Design review of a minibinder against D-aminoacyl-tRNA deacylase

The target is D-aminoacyl-tRNA deacylase from a Marinimicrobia bacterium: MILILQRCSEANVSVSNSIIGSINKGLVVFIGVEKDDNEKTVNQLVKKIINLRIFNDDNDRMNKSIIDIKGSVLAISQFTLCGDLRKGRRPSFIKSAGPKLAKFLYECFIDGLINQGVPVESGQFGAQMSIFLINEGPATFYLNSSEL

The starting design is a 75-residue minibinder: EDDDDDDDFELTIEDDEGEIRLRLSFNPKNTFFKEALLFLLALSDLLAANGGKKNIVEIQIPGMEAALKAMKEEQ

This is the structural model for those sequences.
């Protein structure tokens, strides 16, 4: 399972020019589900996210977790995160999960964060979406569950 | 690798008083979403570190069905 995390002060997701999810301070999380992912994969990444100290304290040091700041997650499913350029001249999506598994584990990821006390707003799985965020960077993070 | 515009994404940068706005739009055929997203966010992070301006990022994500259809038609 591949995640891209962006720290934000505000974010939303729109479908057909209608906002369907909105957060204040927290993380925009882009999620790519892979074929070999399971609920254990999801639980590992949920634990990683809630324990990451990537938010600034009063001394401008990254010492606070998303829980410490009472931040929210905007969860965005995007299967093209599973693109692999290591072979050939074309990206390979052979590692990407099918729609049923991808939707199920995306929902498991959302539920996992909520169960840990992190509010989650979400996009619409498989929809064309418009993402807006105010960057609270520099704080972009790439996570791959196979590397944990 | 291709003679066409398979990596069709459009990046625009708008510098308006008090705001920097980065917009990334993808064609459904786009196969470099991860790399383009990471590039956009890294650029946004760099601009956020060096300015006192609000740093806005906007991303257009194609639908899964349209993207899968476009990829099958390329094969």
């Amino acid at each position: 399972m591949i995640l891209i995390l962006q720290r934000c002060s505000e974010a939303n997701v729109s479908v057909s020019n209608s906002i369907i999810g909105s957060i204040n301070k927290g993380l925009v999380v882009f999620i790519g589900v892979e074929k070999d992912d399971n609920e254990k994969t999801v639980n590992q990444l949920v634990k990683k996210i809630i324990n990451l100290r990537i938010f600034n304290d009063d001394n401008d040091r990254m010492n606070k977790s998303i829980i410490d700041i009472k931040g929210s997650v905007l969860a965005i499913s995007q299967f093209t995160l599973c693109g692999d350029l290591r072979k050939g001249r074309r990206p390979s999506f052979i590692k990407s999960a099918g729609p049923k598994l991808a939707k199920f584990l995306y929902e498991c990821f959302i539920d996992g964060l909520i169960n840990q006390g992190v509010p989650v707003e979400s996009g619409q799985f498989g929809a064309q979406m418009s993402i807006f965020l105010i960057n609270e960077g520099p704080a972009t993070f790439y996570l791959n569950s196979s590397e944990l | 690798e291709d003679d066409d515009d398979d990596d069709d994404f459009e990046l625009t940068i708008e510098d308006d008083e008090g705001e920097i706005r980065l917009r990334l739009s993808f064609n459904p055929k786009n196969t470099f979403f991860k790399e383009a997203l990471l590039f956009l966010l890294a650029l946004s992070d760099l601009l956020a570190a060096n300015g006192g301006k609000k740093n806005i990022v906007e991303i257009q994500i194609p639908g899964m069905e349209a993207a899968l259809k476009a990829m099958k038609e390329e094969q």

The binder's third strand pairs, backbone to backbone, with the target strand running from Met129 to Asn135. Its first helix lies across target Leu81, Ile4 and Phe30 and brings binder Asp45 to a polar cluster of target Gln6, Asn135 and Thr140. Its second helix covers target Phe79, while the loop before the first helix meets target Leu85, Pro91 and Phe93.

None of these binders has been made or tested; all structures and binding effects are computed predictions.

In trial 1, binding after L41A, I61Q and A67S is predicted to be about unchanged. Binder Ala41 keeps target Thr140 but no longer reaches Gln6. On the binder's third strand, Gln61 trades packing against target Phe30 for hydrogen bonds to Gln78 and the Ser77 backbone, while binder Ser67 still meets target Phe79. The new polar bonds may offset the lost packing. The starting design remains the best design so far.

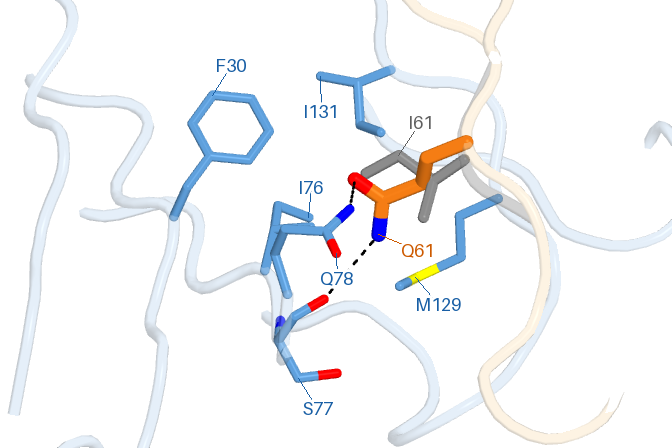
I61Q among target Phe30, Ser77, Gln78, Met129 and Ile131, with the old side chain gray, the new one orange and target residues blue. Dashes in these pictures mark polar contacts in a single prediction; the discussion ignores those that don't recur across predictions.

Trial 2 makes K34Q, E35D and I56L, and the computed verdict is detrimental. In the binder's first helix, Gln34 bonds to the backbone of target Leu81 in place of Gly83, and the shorter Asp35 loses target Leu85. Binder Leu56 rests on target Phe132 as isoleucine did. Aspartate's poor fit to helices may contribute, but no single change is isolated.

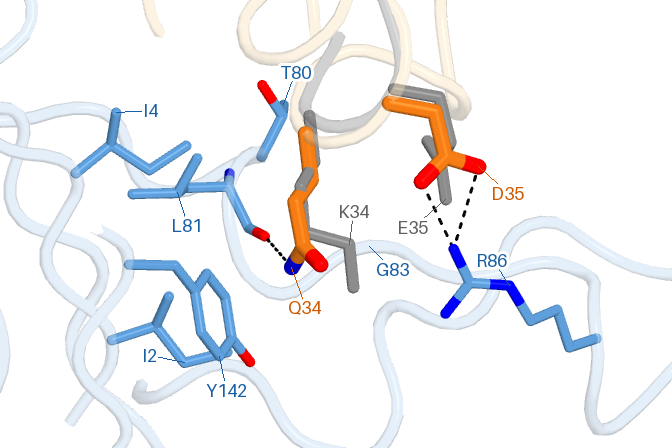
K34Q and E35D near target Leu81, Gly83 and Tyr142.

If D2E, T31S, F32G and P62K are introduced, as in trial 3, the prediction is impaired binding. All four lie in binder loops. Position 2 loses its salt bridge to target Arg90, the smaller residues at 31 and 32 give up packing against target Leu85, Pro91 and Phe93, and Lys62 finds no lasting partner. The binder shifts on the target, perhaps because the trimmed, more flexible loop no longer steadies it.

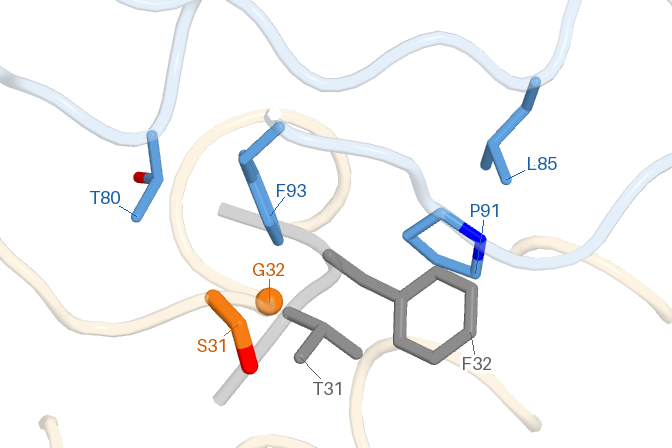
T31S and F32G beside target Thr80, Leu85, Pro91 and Phe93.

In trial 4, predicted binding after L37I, I56L and G63R is greatly reduced. The variant cannot be placed reliably, so its contacts are unknown. Binder Leu37 ordinarily sits against target Ile4 and Phe30, where isoleucine, branching closer to the helix backbone, may fit poorly. Arginine could also crowd the binder loop beside target Gly126 to Gln128.

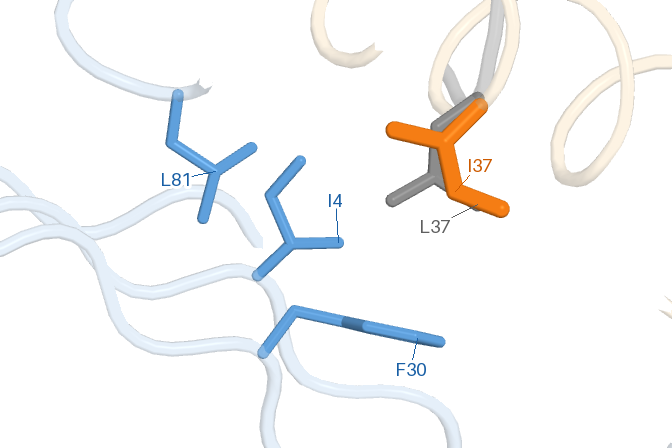
L37I with target Ile4, Phe30 and Leu81.

Trial 5 combines E1D, K34H, S44R and E58D, and the computed verdict is strongly detrimental. Again no dependable complex emerges. Beforehand, binder Lys34 bonds to the backbone of target Gly83, and binder Ser44 to target Asn135. A bulky arginine may not fit in the serine's space, though there are no new contacts to confirm this.

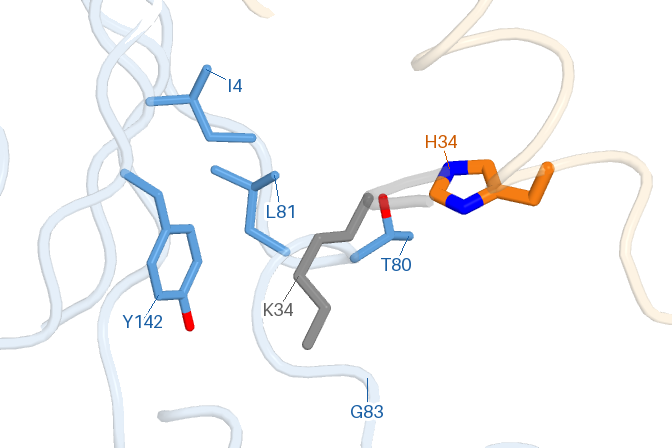
K34H, laid onto the earlier design's pose, near target Leu81, Gly83 and Tyr142.

If N55V and A67Q are introduced, in trial 6, binding is expected to improve. Binder Val55 keeps the backbone bond and packing with target Asn135, and valine's preference for strands may firm up that pairing. On the binder's second helix, Gln67 stays against target Phe79 and adds a hydrogen bond to target Gln78 that alanine's side chain cannot make. Either change could be responsible, and both carry forward in the best design so far.

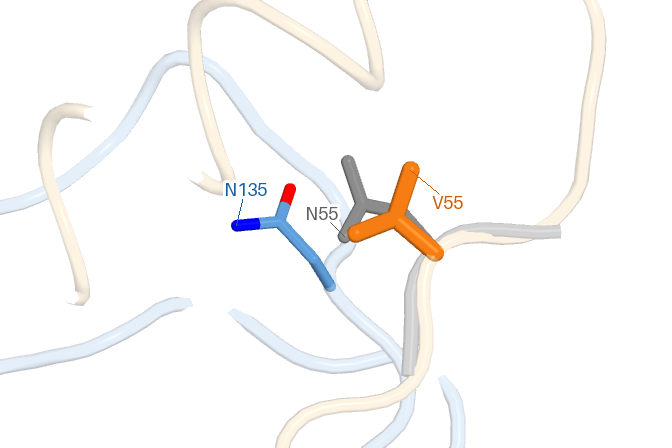
N55V beside target Asn135.

In trial 7, binding after D45F and E58N is predicted to fall. Binder Asp45 hydrogen-bonds to target Gln6, Asn135 and Thr140 and to the backbone of Ala139 and Thr140. Phenylalanine gives up this whole network and merely rests against target Gly137 and Pro138. Binder position 58 is peripheral before and after, so the lost carboxylate is the likelier cause.

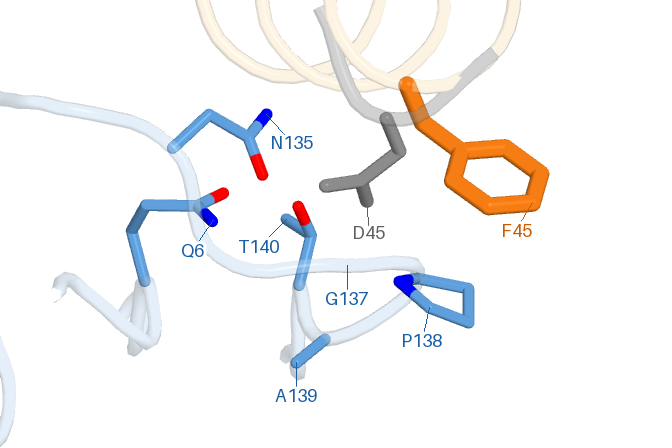
D45F among target Gln6, Asn135, Gly137, Pro138 and Thr140.

Trial 8 makes F33P and S44G, and the modelled effect is detrimental. Binder Pro33 meets target Leu85 in place of Gln78 and Leu81, and the preceding binder loop rearranges its contacts. Binder Gly44 loses the hydrogen bond to target Asn135. Both new residues can also unsettle a helix, which may add to the cost.

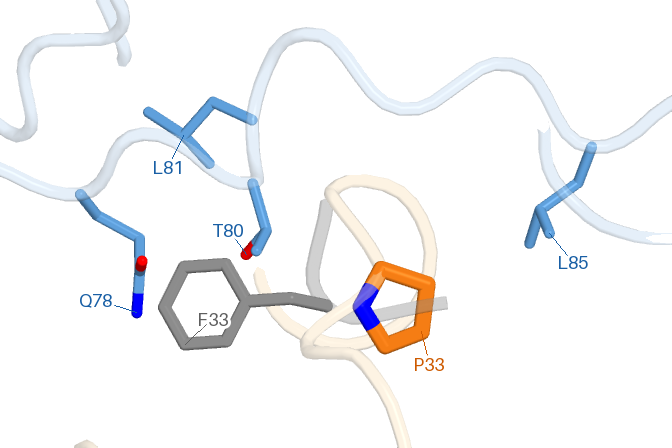
F33P near target Gln78, Thr80, Leu81 and Leu85.

If E35Q, L41W and E58M are introduced, in trial 9, the prediction is weaker binding. Binder Trp41 adds contacts with target Phe30 and Leu133, while binder Gln35 only grazes target Leu85 and Met58 stays peripheral. Elsewhere, binder Lys34 loses its bond to target Gly83 and binder Ile59 its packing with target Ile131. The large ring may gain its contacts by displacing other parts of the interface.

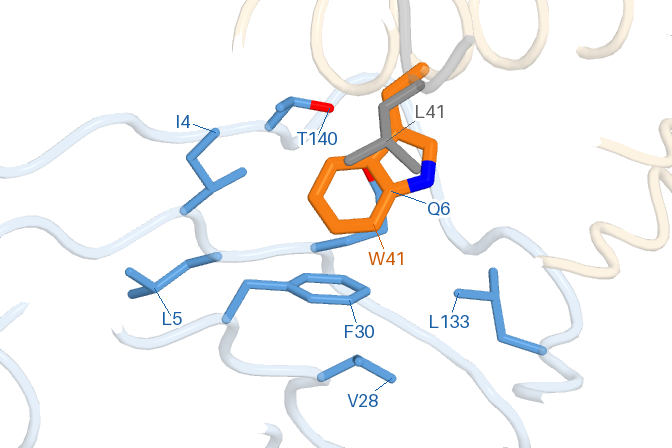
L41W among target Gln6, Phe30, Leu133 and Thr140.

In trial 10, predicted binding after L38W, L41M and P62S is reduced. Binder Trp38 leaves target Ile4 for Thr140, Phe141 and Tyr142, binder Met41 adds target Phe30, and binder Ser62 remains marginal. Binder Ile59 again loses its packing with target Ile131, and binder Gln67 its bond to target Gln78. Extra bulk on this helix face again seems to disturb the fit elsewhere.

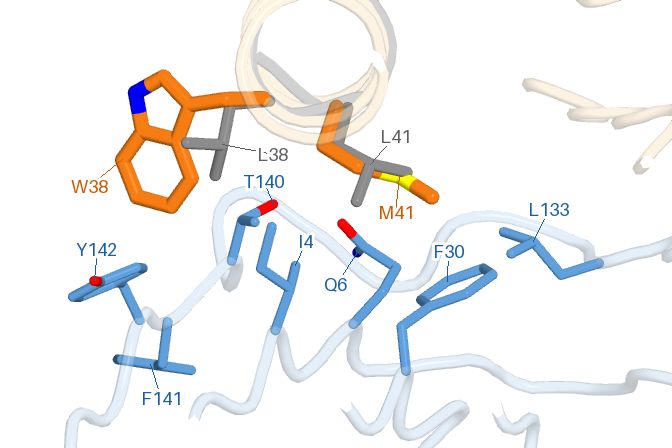
L41M and L38W near target Ile4, Phe30, Thr140 and Tyr142.

Trial 11 makes D6S and Q60V, and the computed effect is negligible. Binder position 6 has no lasting target contact in either form. Binder Val60 gives up the hydrogen bond to target Ser130, suggesting that the bond is dispensable or that valine's suitability for a strand compensates. Neither change is kept.

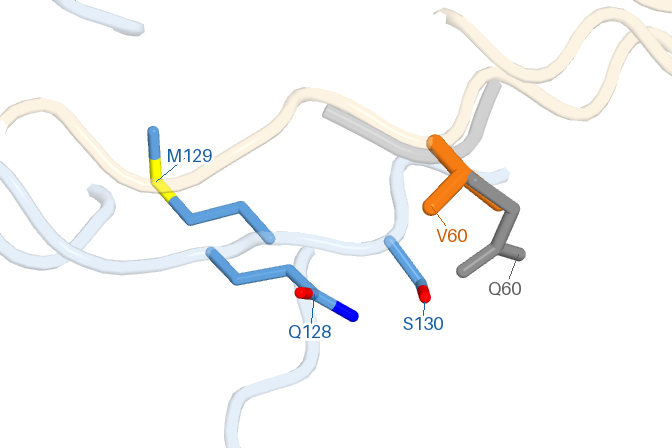
Q60V beside target Gln128, Met129 and Ser130.

If R21K, F32I and K34E are introduced, in trial 12, binding is expected to stay about the same. Binder Lys21 is off the interface, and Ile32 loses most of the packing against target Leu85 and Pro91. Binder Glu34 keeps target Leu81 and bonds to Tyr142 in place of Gly83, so a positive charge there appears optional. These changes are set aside.

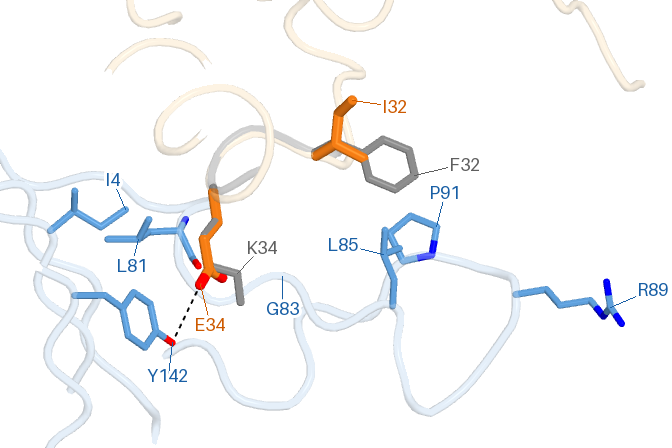
K34E and F32I near target Leu81, Gly83, Leu85, Pro91 and Tyr142.

In trial 13, binding after F32Y, K34R and A48K is predicted to improve. Binder Arg34, with several hydrogen-bond donors, engages the backbone of both target Leu81 and Gly83. Binder Lys48 reaches target Asn135, which alanine only grazed, while binder Tyr32 keeps target Leu85 but loses Pro91 here. The added helix contacts plausibly explain the gain, and all three changes enter the best design so far.

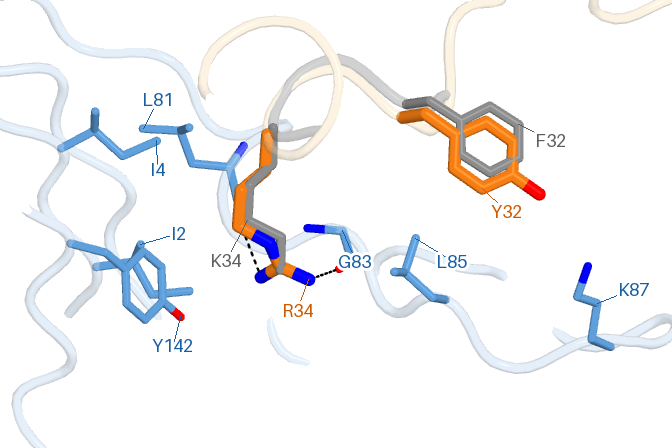
K34R and F32Y near target Leu81, Gly83, Leu85 and Tyr142.

Trial 14 combines S44A, K54R and Q60N, and the computed verdict is neutral. Binder Ala44 loses the hydrogen bond to target Asn135, and binder Lys48 slips off the same residue, so neither contact looks essential. Binder Arg54 still lies against target Ile134, and binder Asn60 still bonds to target Ser130. The variant is not adopted.

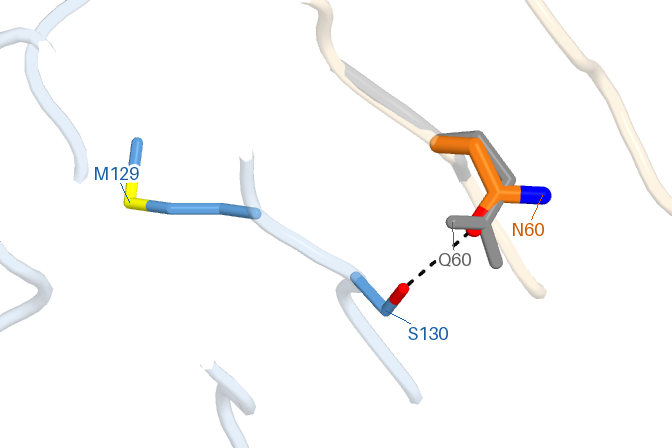
Q60N beside target Met129 and Ser130.

If D5S and Q60N are introduced, in trial 15, the prediction is essentially no change. Binder position 5 has no stable target contact, and the shorter Asn60 keeps the hydrogen bond to target Ser130 while losing the packing. That packing seems to matter little, and the best design so far stands.

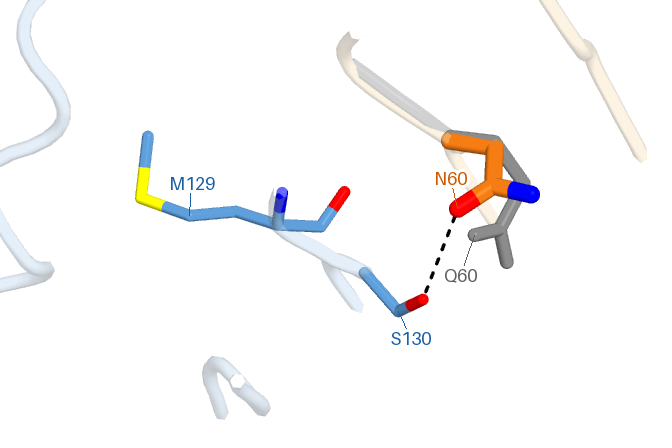
Q60N with target Met129 and Ser130.

In trial 16, predicted binding after R23E, A42R, E58I and Q60N is improved. Binder Arg42 now reaches from the first helix to lie against target Thr140. Binder Ile58 only brushes the target but may stabilize the pairing strand, and binder Glu23 makes no lasting contact. Binder Asn60 bonds to target Ser130 as in two neutral trials, so the gain probably lies among the other changes. All four carry forward.

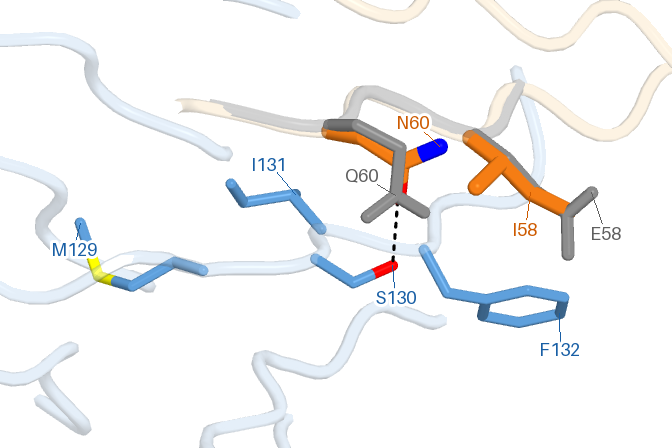
Q60N and E58I along target Met129, Ser130, Ile131 and Phe132.

Trial 17 makes E35Y, L38K, D45E and E74D, and the modelled effect is detrimental. Binder Tyr35 gains packing with target Leu85, and binder Asp74 a salt bridge to target Arg90. However, the longer binder Glu45 loses the bond to the backbone of target Thr140, and binder Arg42 and Ala49 lose their packing. Binder Lys38 also brings a charge against target Ile4 and Tyr142. Either the added length or that charge could outweigh the gains.

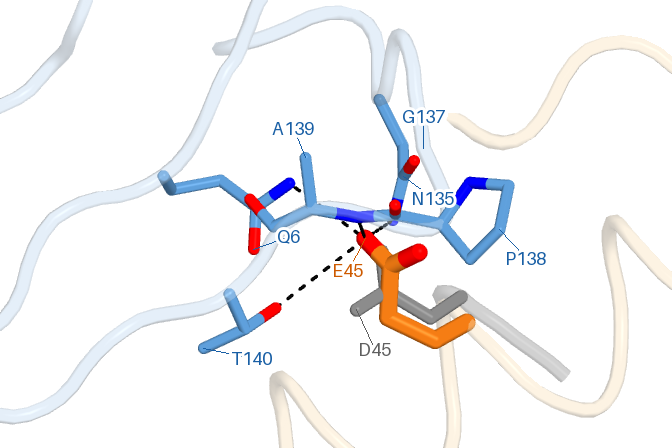
D45E among target Gln6, Asn135, Pro138, Ala139 and Thr140.

If Y32A and M71I are introduced, in trial 18, binding is expected to be much the same. Binder Ile71 covers target Phe79 and Phe93 as methionine did, one hydrophobic side chain standing in for another. Binder Ala32 gives up packing with target Leu85 and Pro91, suggesting that a ring is unnecessary there. Neither change is kept.

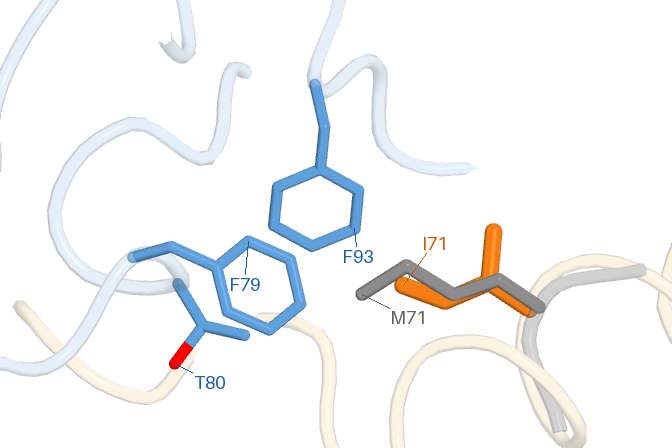
M71I near target Phe79, Thr80 and Phe93.

In trial 19, binding after T31F and G63T is predicted to be about unchanged. Binder Phe31 meets target Pro91 and Phe93 just as threonine did, and binder Thr63 adds packing with target Ala127 and Gln128. These loops apparently accept larger residues without a net benefit, and the changes are dropped.

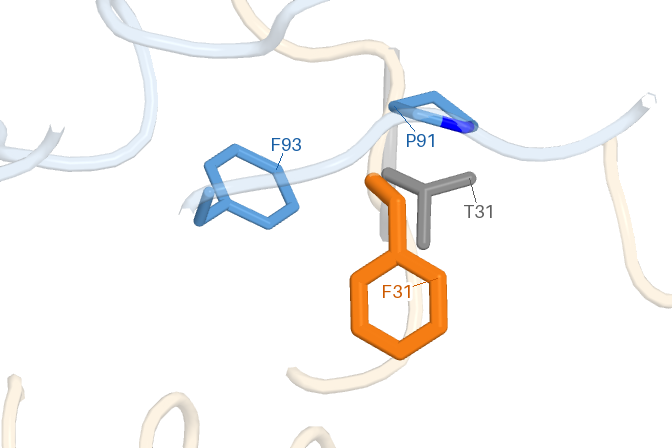
T31F beside target Pro91 and Phe93.

The best design overall comes from trial 16 and is predicted to bind far better than the start, with a confidently modelled interface. It carries R23E, F32Y, K34R, A42R, A48K, N55V, E58I, Q60N and A67Q: EDDDDDDDFELTIEDDEGEIRLELSFNPKNTYFREALLFLLRLSDLLKANGGKKVIVIINIPGMEAQLKAMKEEQ

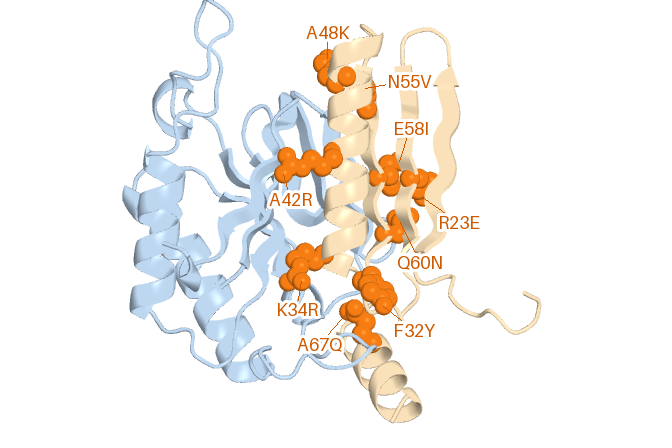
The final complex, with the target pale blue, the binder pale orange and side chains that differ from the start as orange spheres.

The predictions favor a binder that pairs a strand with target Met129 to Asn135, using valine and isoleucine at binder positions 55 to 59, and places Asp45 in the target's Gln6, Asn135 and Thr140 cluster. On the binder's first helix they favor Phe33 and moderately sized hydrophobic residues, with leucine retained at 37, 38 and 41. On its second helix, hydrophobic side chains at 64, 68 and 71 cover target Phe79. Long polar side chains at binder 34, 42, 48 and 67 accompany the predicted gains, though none is tested alone, while 31, 32 and 60 accept varied residues.

The predictions argue against replacing binder Asp45, even with glutamate, and against extra bulk at 38, 41 or 44, lysine at 38, glycine at 32 and proline at 33. Isoleucine at 37, leucine at 56 and arginine at 63 are also suspect. Each of these cautions is inferred from changes made in groups.